# Reading a minibinder's interface with a single-stranded DNA-binding protein

The starting design is a 90-residue minibinder that lays its β-strands and loops against a single-stranded DNA-binding protein from Erysipelotrichaceae. All structures and outcomes here come from computation, not experiment.

Target: MNQFCLVGKIASLPDLAVSKSGWKSCNVLLEVERPFTNSKGIYESDLINLEVWRGAAETLCAAARLGSWITARGRIQASRPHEREGTSNPCYTLVAEKIEYIH

Starting design: EEFSLSFYKNSRSMVQPVEYKGKRYSLAYQLYENENGEVILKVNAFLYEDGKIVKDARDSIKYKDYDSMDEDKVSDELKKKFEKLIKELQ

This is the structural model for those sequences.
């Protein structure tokens, strides 16, 4: 099983990209609150990038508003590690396959 | 104080949390190609207070095409953009 599920607020507006072969995609930043508090009793948030493809990307670019809540389901893909300054850092992409807009 | 965020050509996006002068930020870039074949590098900086994003600032850098983007040079340009954005958030 390879699946993620996230609920969060749109932190940046996506821009629709069109490849030379016509494939459409976008990236969106999502603010996701942690389900636990830190040592000061505060719920912290993470900023998470979602990659979106084709019809879902078109819909998201048309519908996205800063601060709007969405749910996202998809898969985690590994990509080539980042090799810089003598280190190798794993790289992962969250690819959203289903997005629901919360009213 | 200083921070570092590197550009990697094999990544279309990067998000890095940083701490700068006692404040928490997230720095992000997202890359897309527009209809003219130009590459737009979107940059965002987010300021946190009490665990939540309270302000953001954005900018962009345009490149002729993907092949013209040198990782070290782009990383230097990103650093300058993020320094400017952090200043705007203060």

Binder V15, S26, A28 and F46 cover a nonpolar patch around target L29 and L47. Binder G51 and I53 make backbone hydrogen bonds to target S45 and E31, while binder E71 and D72 form salt bridges with target R84. Each mutant is made from, and compared with, the best design so far: the baseline. Substitutions always name binder residues.

## Y32E

What happens when a strand 2 tyrosine becomes an acid?

Prediction: The mutant scores level with the baseline. Y32 rests against target D15 and A17, whereas glutamate gives up that packing and puts a negative charge near D15. The contacts do not explain why this is tolerated.

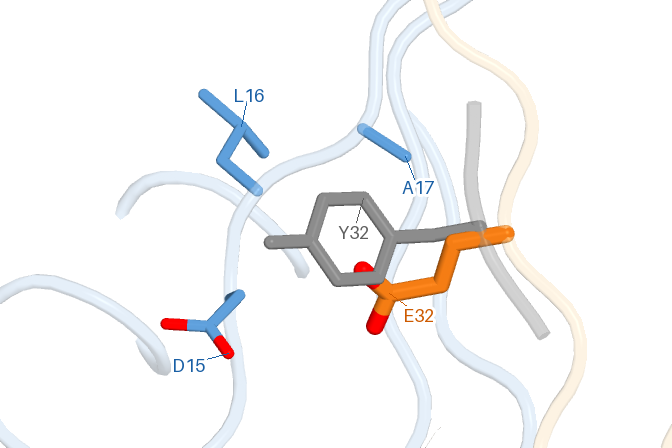
Y32E beside target D15, L16 and A17, with the old side chain gray, the new one orange and target residues blue. Only one of the repeated predictions is pictured each time, with dashes for its possible hydrogen bonds; the text follows the consensus of the predictions, so the two can differ.

## G51N

Can a loop glycine take a side chain?

Prediction: This is a poorer predicted binder. Asparagine touches target I42, but the backbone hydrogen bond to target S45 disappears, as do binder R24's bonds to target E44 and S45. Glycine may permit a loop shape that asparagine disturbs.

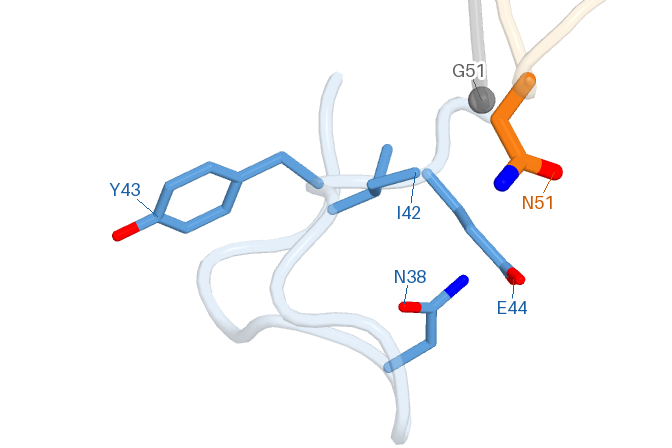
G51N with target N38, I42, Y43 and E44.

## V15A

How does a smaller side chain fare on strand 1?

Prediction: Computed binding is about the same. Alanine no longer reaches target L47, and binder S26 and A28 also lose their nonpolar contacts. Valine's contribution appears dispensable.

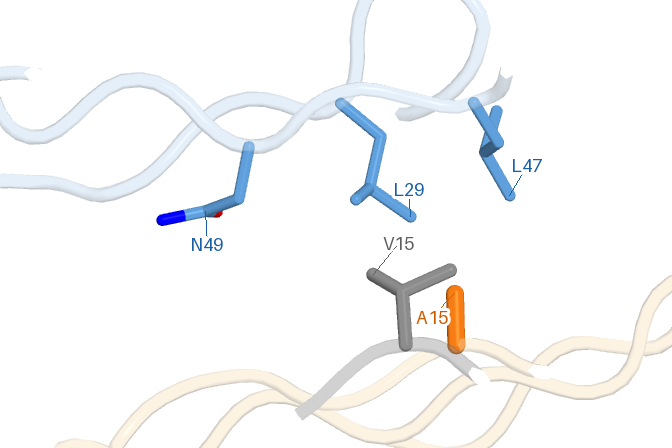
V15A with target L29, L47 and N49.

## K42R

Does the choice of positive residue matter on strand 3?

Prediction: The calculation has no clear preference. Arginine keeps lysine's salt bridge to target D15 and hydrogen bond to the target L13 backbone, so either seems able to serve.

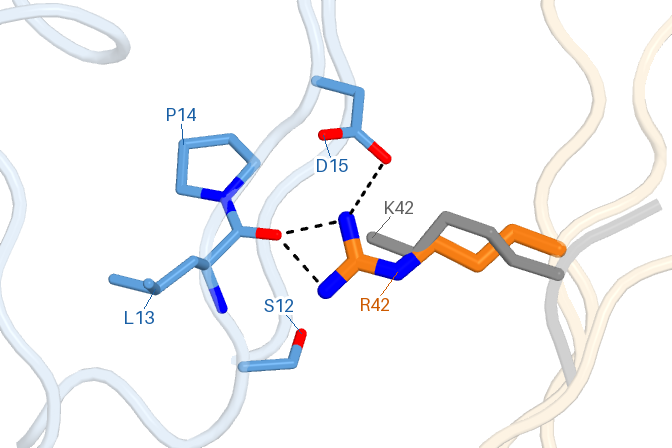
K42R with target S12, L13, P14 and D15.

## Q30N

What does shortening a strand 2 amide do?

Prediction: The mutant outperforms the baseline in silico, and Q30N is carried forward. Glutamine touches target N27 and L29 and hydrogen-bonds to N49; asparagine keeps only the N27 contact. Binder S13 shifts its hydrogen bond from target N49 to N27. The shorter amide may fit more comfortably, though the contacts alone do not explain the gain.

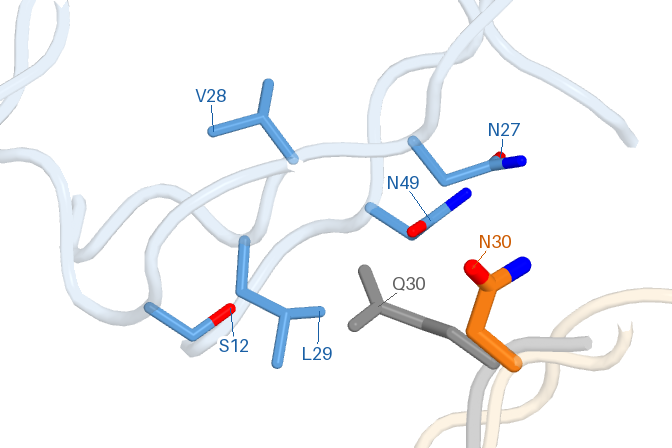
Q30N with target S12, N27, V28, L29 and N49.

## S6K, S13A, N34D and D72M

How does the design respond to changes at four polar positions?

Prediction: Predicted binding is much weaker. K6 lies against target R84, while M72 cannot form aspartate's salt bridge there. A13 loses the hydrogen bond to target N27, and D34 loses faint contact with target L16 and V18. A positive charge added and a negative one removed near R84 plausibly hurt, but no substitution is isolated.

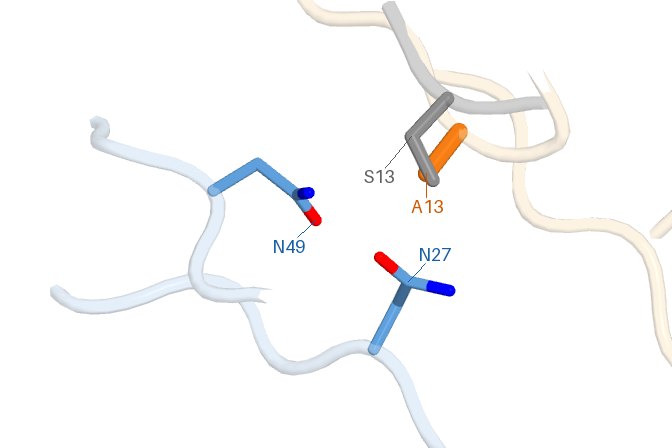
S13A with target N27 and N49.

## S13G, E33K, K42L and N44D

What follows from adding a glycine and altering three charges in the strands?

Prediction: The mutant is strongly disfavored by the calculation. It cannot be placed reliably on the target, so its contacts are unknown. G13 lacks the hydroxyl that bonds to target N27, and L42 lacks the charge that pairs with target D15; either might contribute.

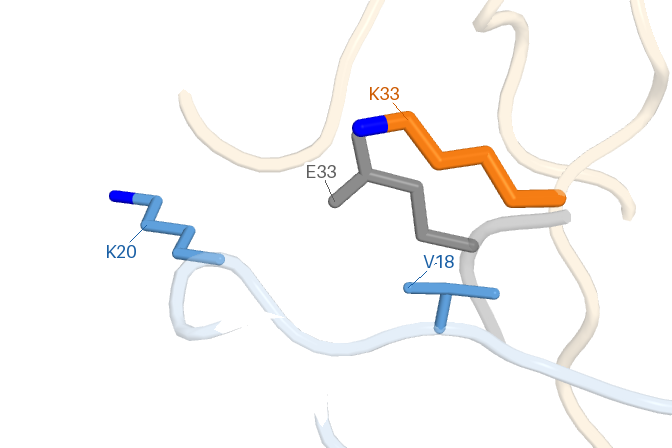
E33K with target V18 and K20.

## N10E

Does an acid suit loop position 10?

Prediction: The outcome is essentially unchanged. Asparagine touches target R80, while glutamate leans on target H82 and hydrogen-bonds to its backbone. The loop seems to trade one modest contact for another.

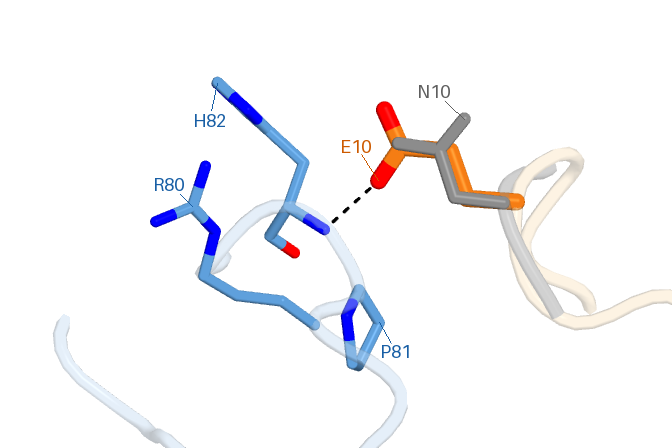
N10E with target R80, P81 and H82.

## N30L, E35D, Y48E and K52Q

What happens when these changes remove a ring and make the binder more negative?

Prediction: The mutant scores far below the baseline. L30 adds contact with target L29, but D35 only grazes target V18, and E48 loses tyrosine's light contact with target S45, D46 and L47. Q52 gives up the salt bridge to target E33. Extra negative charge may be unwelcome along this acidic edge, though the causes cannot be separated.

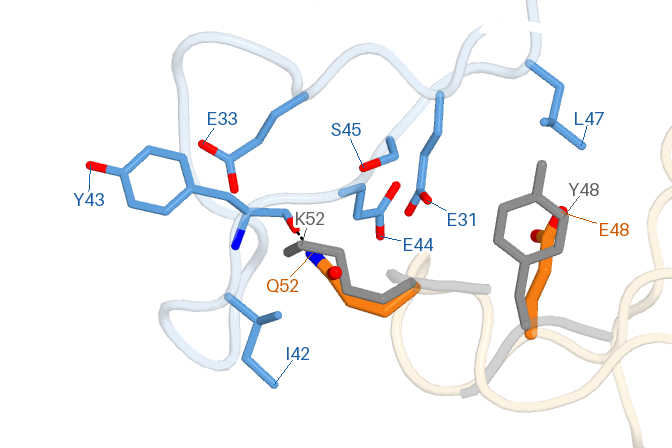
K52Q and Y48E with target E31, E33, I42, Y43, E44, S45 and L47.

## V15I, Y48W, K52R and D56S

How do three larger side chains and one fewer acid fare?

Prediction: This is a better predicted binder, and all four substitutions join Q30N in the baseline. I15 reaches target L29 as well as L47. W48 lies across target S45, D46 and L47, which tyrosine only brushes. R52 loses lysine's bonds to target E33 and Y43, and position 56 stays away from the target. Fuller coverage of the nonpolar patch is a plausible reason, but the credit belongs to the set.

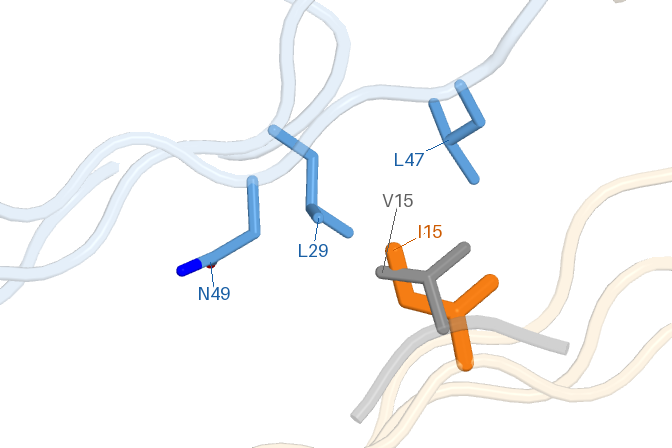
V15I with target L29, L47 and N49.

## Y8H, S26Y, Y32N and G51H

What does redistributing the aromatic rings do?

Prediction: The mutant underperforms badly in silico. H8 keeps target H82 but loses R84 and E85. Y26 presses against target L47, and N32 keeps target A17 but loses D15. H51 touches target I42 and E44 at the expense of the backbone bond to S45. That loss echoes G51N, making G51H a reasonable suspect.

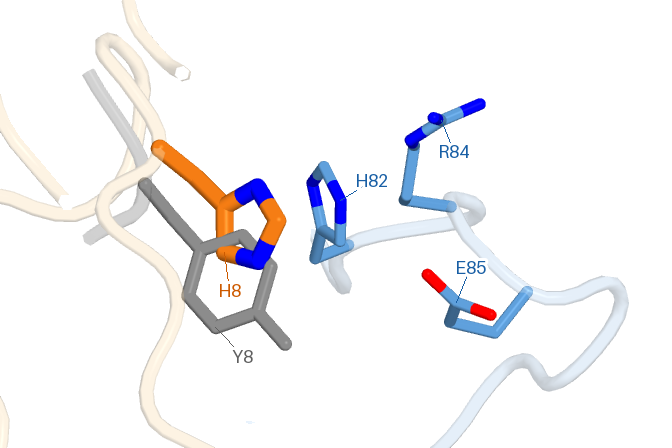
Y8H with target H82, R84 and E85.

## F7W, Y8E, Y32F and E33K

What comes of changing three aromatics and reversing a charge?

Prediction: The mutant and baseline score alike. W7 loses a faint contact with target R84, and E8 leaves target H82 while sitting near the like-charged E85. F32 preserves the packing against target D15 and A17 without a hydroxyl. K33 keeps the bond to target V18, as suits an interaction between backbones.

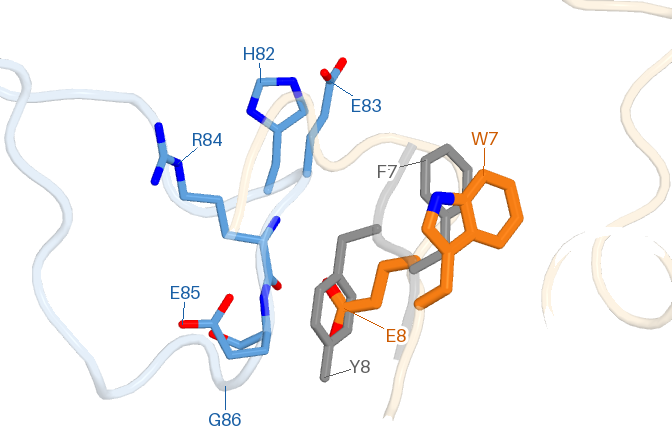
Y8E and F7W with target H82, E83, R84, E85 and G86.

## N44Y, F46L, I53F and E71W

How does the design take three new rings and the loss of another?

Prediction: It becomes a much poorer predicted binder. Y44 reaches target S12 and L29, L46 keeps phenylalanine's partners, and F53 adds target A11. W71 loses the salt bridge to target R84. Elsewhere, binder E33 and K42 lose their hydrogen bonds to the backbones of target V18 and L13, suggesting that the added bulk shifts the sheet.

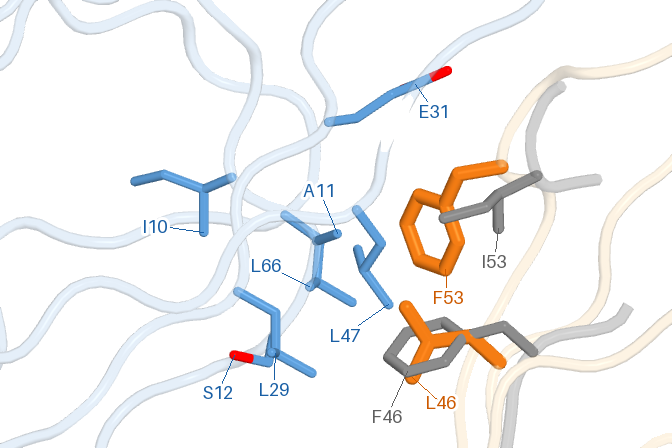
F46L and I53F with target I10, A11, S12, L29, E31, L47 and L66.

## N10E on the updated baseline

Does this substitution behave differently in a new setting?

Prediction: Computed binding again holds steady. Neither asparagine nor glutamate now keeps consistent contact with the target, so the position looks peripheral.

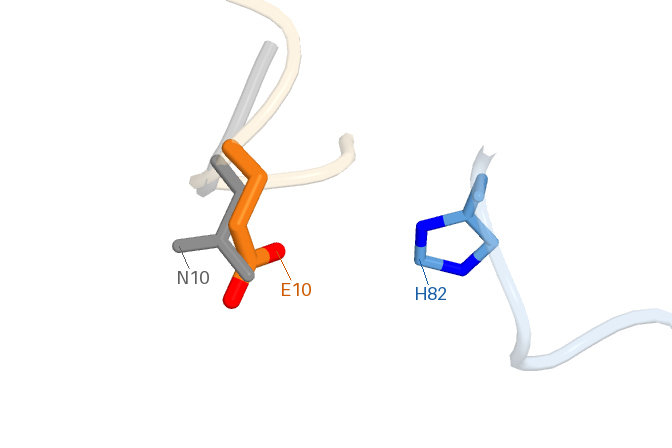
N10E with target H82.

## S26H, N30S, Y32F and E35D

What do changes along strand 2 and the following loop bring?

Prediction: Predicted binding is far weaker. H26 rests on target L47 while binder W48 loses contact with it, hinting at competition for space. S30 no longer reaches target N27. F32 and D35 keep their predecessors' contacts, which makes positions 26 and 30 the likelier, though unproven, causes.

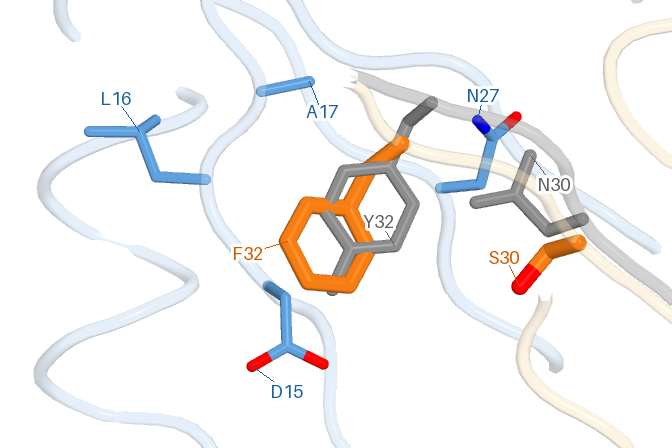
Y32F and N30S with target D15, L16, A17 and N27.

## L5V, N44D, R58E and E71Y

How do three charge changes and a smaller loop residue fare?

Prediction: The calculation rates the mutant about equal to the baseline. Position 5 stays off the target, D44 still grazes target S12, and E58 loses a faint contact with target L13. Y71 gives up the salt bridge to target R84, which therefore seems optional.

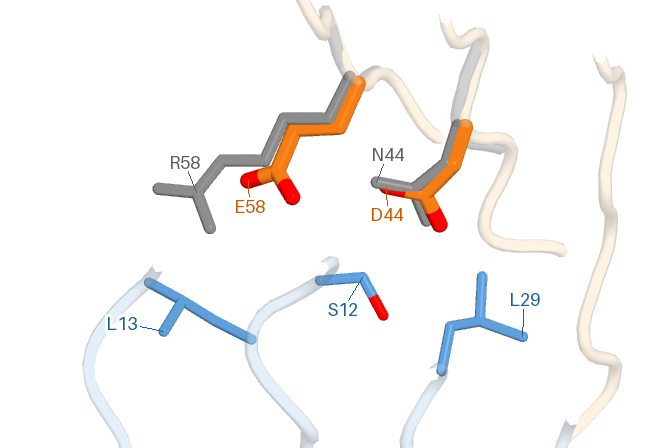
N44D and R58E with target S12, L13 and L29.

## S11L, E33D, E35D and E71D

What happens when three acids shorten and a serine turns nonpolar?

Prediction: The mutant scores below the baseline. L11 loses serine's hydrogen bond to target H82, and D71 no longer bridges to target R84. D33 keeps the backbone bond to target V18, which D35 also touches. Since the previous mutant tolerates losing position 71's bridge, S11L is a plausible contributor.

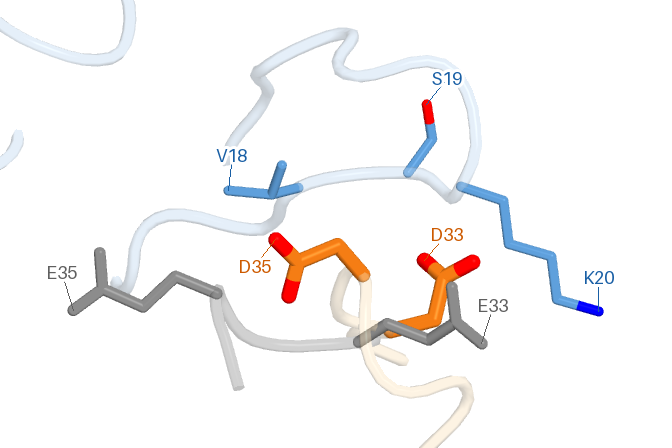
E33D and E35D with target V18, S19 and K20.

## Y8D, Y32H, E35V and K42L

What follows from replacing two tyrosines and two charged residues?

Prediction: The mutant is disfavored by the calculation. D8 retains only slight contact with target H82, and H32 loses target D15. V35 gains packing and a backbone bond with target V18. L42 cannot bond to target D15 or L13 as lysine does, although binder R58 takes over both interactions. Those gains apparently do not offset the combined losses.

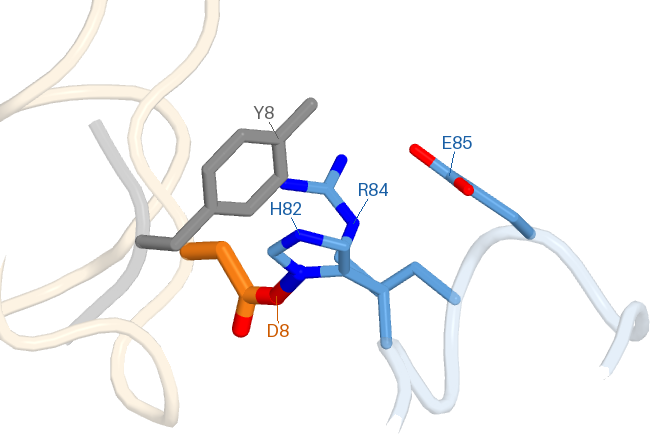
Y8D with target H82, R84 and E85.

## What this target wants from a binder

The best design carries V15I, Q30N, Y48W, K52R and D56S. It scores above the starting design, and its interface is modelled with confidence.

Final design: EEFSLSFYKNSRSMIQPVEYKGKRYSLAYNLYENENGEVILKVNAFLWEDGRIVKSARDSIKYKDYDSMDEDKVSDELKKKFEKLIKELQ

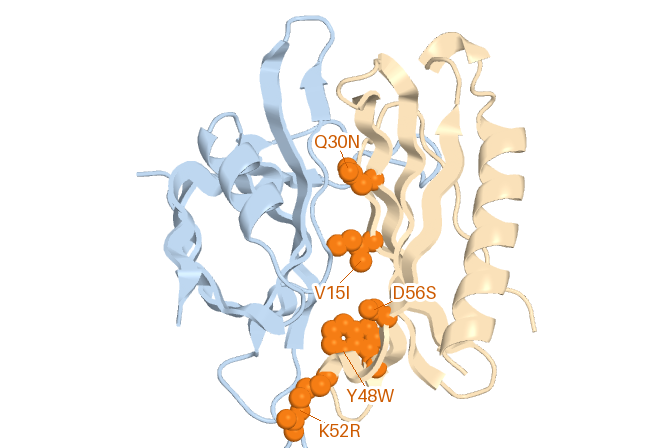
The final complex, with the target pale blue, the binder pale orange and side chains that differ from the start as orange spheres.

The predictions favor nonpolar coverage of target L29 and L47 by binder I15 and F46, with W48 extending along target S45 to L47. They favor asparagine at binder position 30, facing target N27, and glycine at 51, whose backbone bonds to target S45. Both preferences rest on single substitutions. Backbone bonds from binder positions 33 and 53 to target V18 and E31 hold the edges.

More tentatively, they favor lysine or arginine at binder position 42 near target D15, serine at 11 for target H82, and an acid at 72 for target R84. Binder positions 8, 10, 32 and 71 each tolerate some change.

The clearest thing to avoid is replacing binder G51. Rings at binder position 26, combined bulk at 44 and 53, and loss of the serine at 13 also accompany much weaker predicted binding, though only alongside other substitutions. Extra contacts alone are a poor guide, since several disfavored mutants gain them while losing hydrogen bonds to the target's backbone.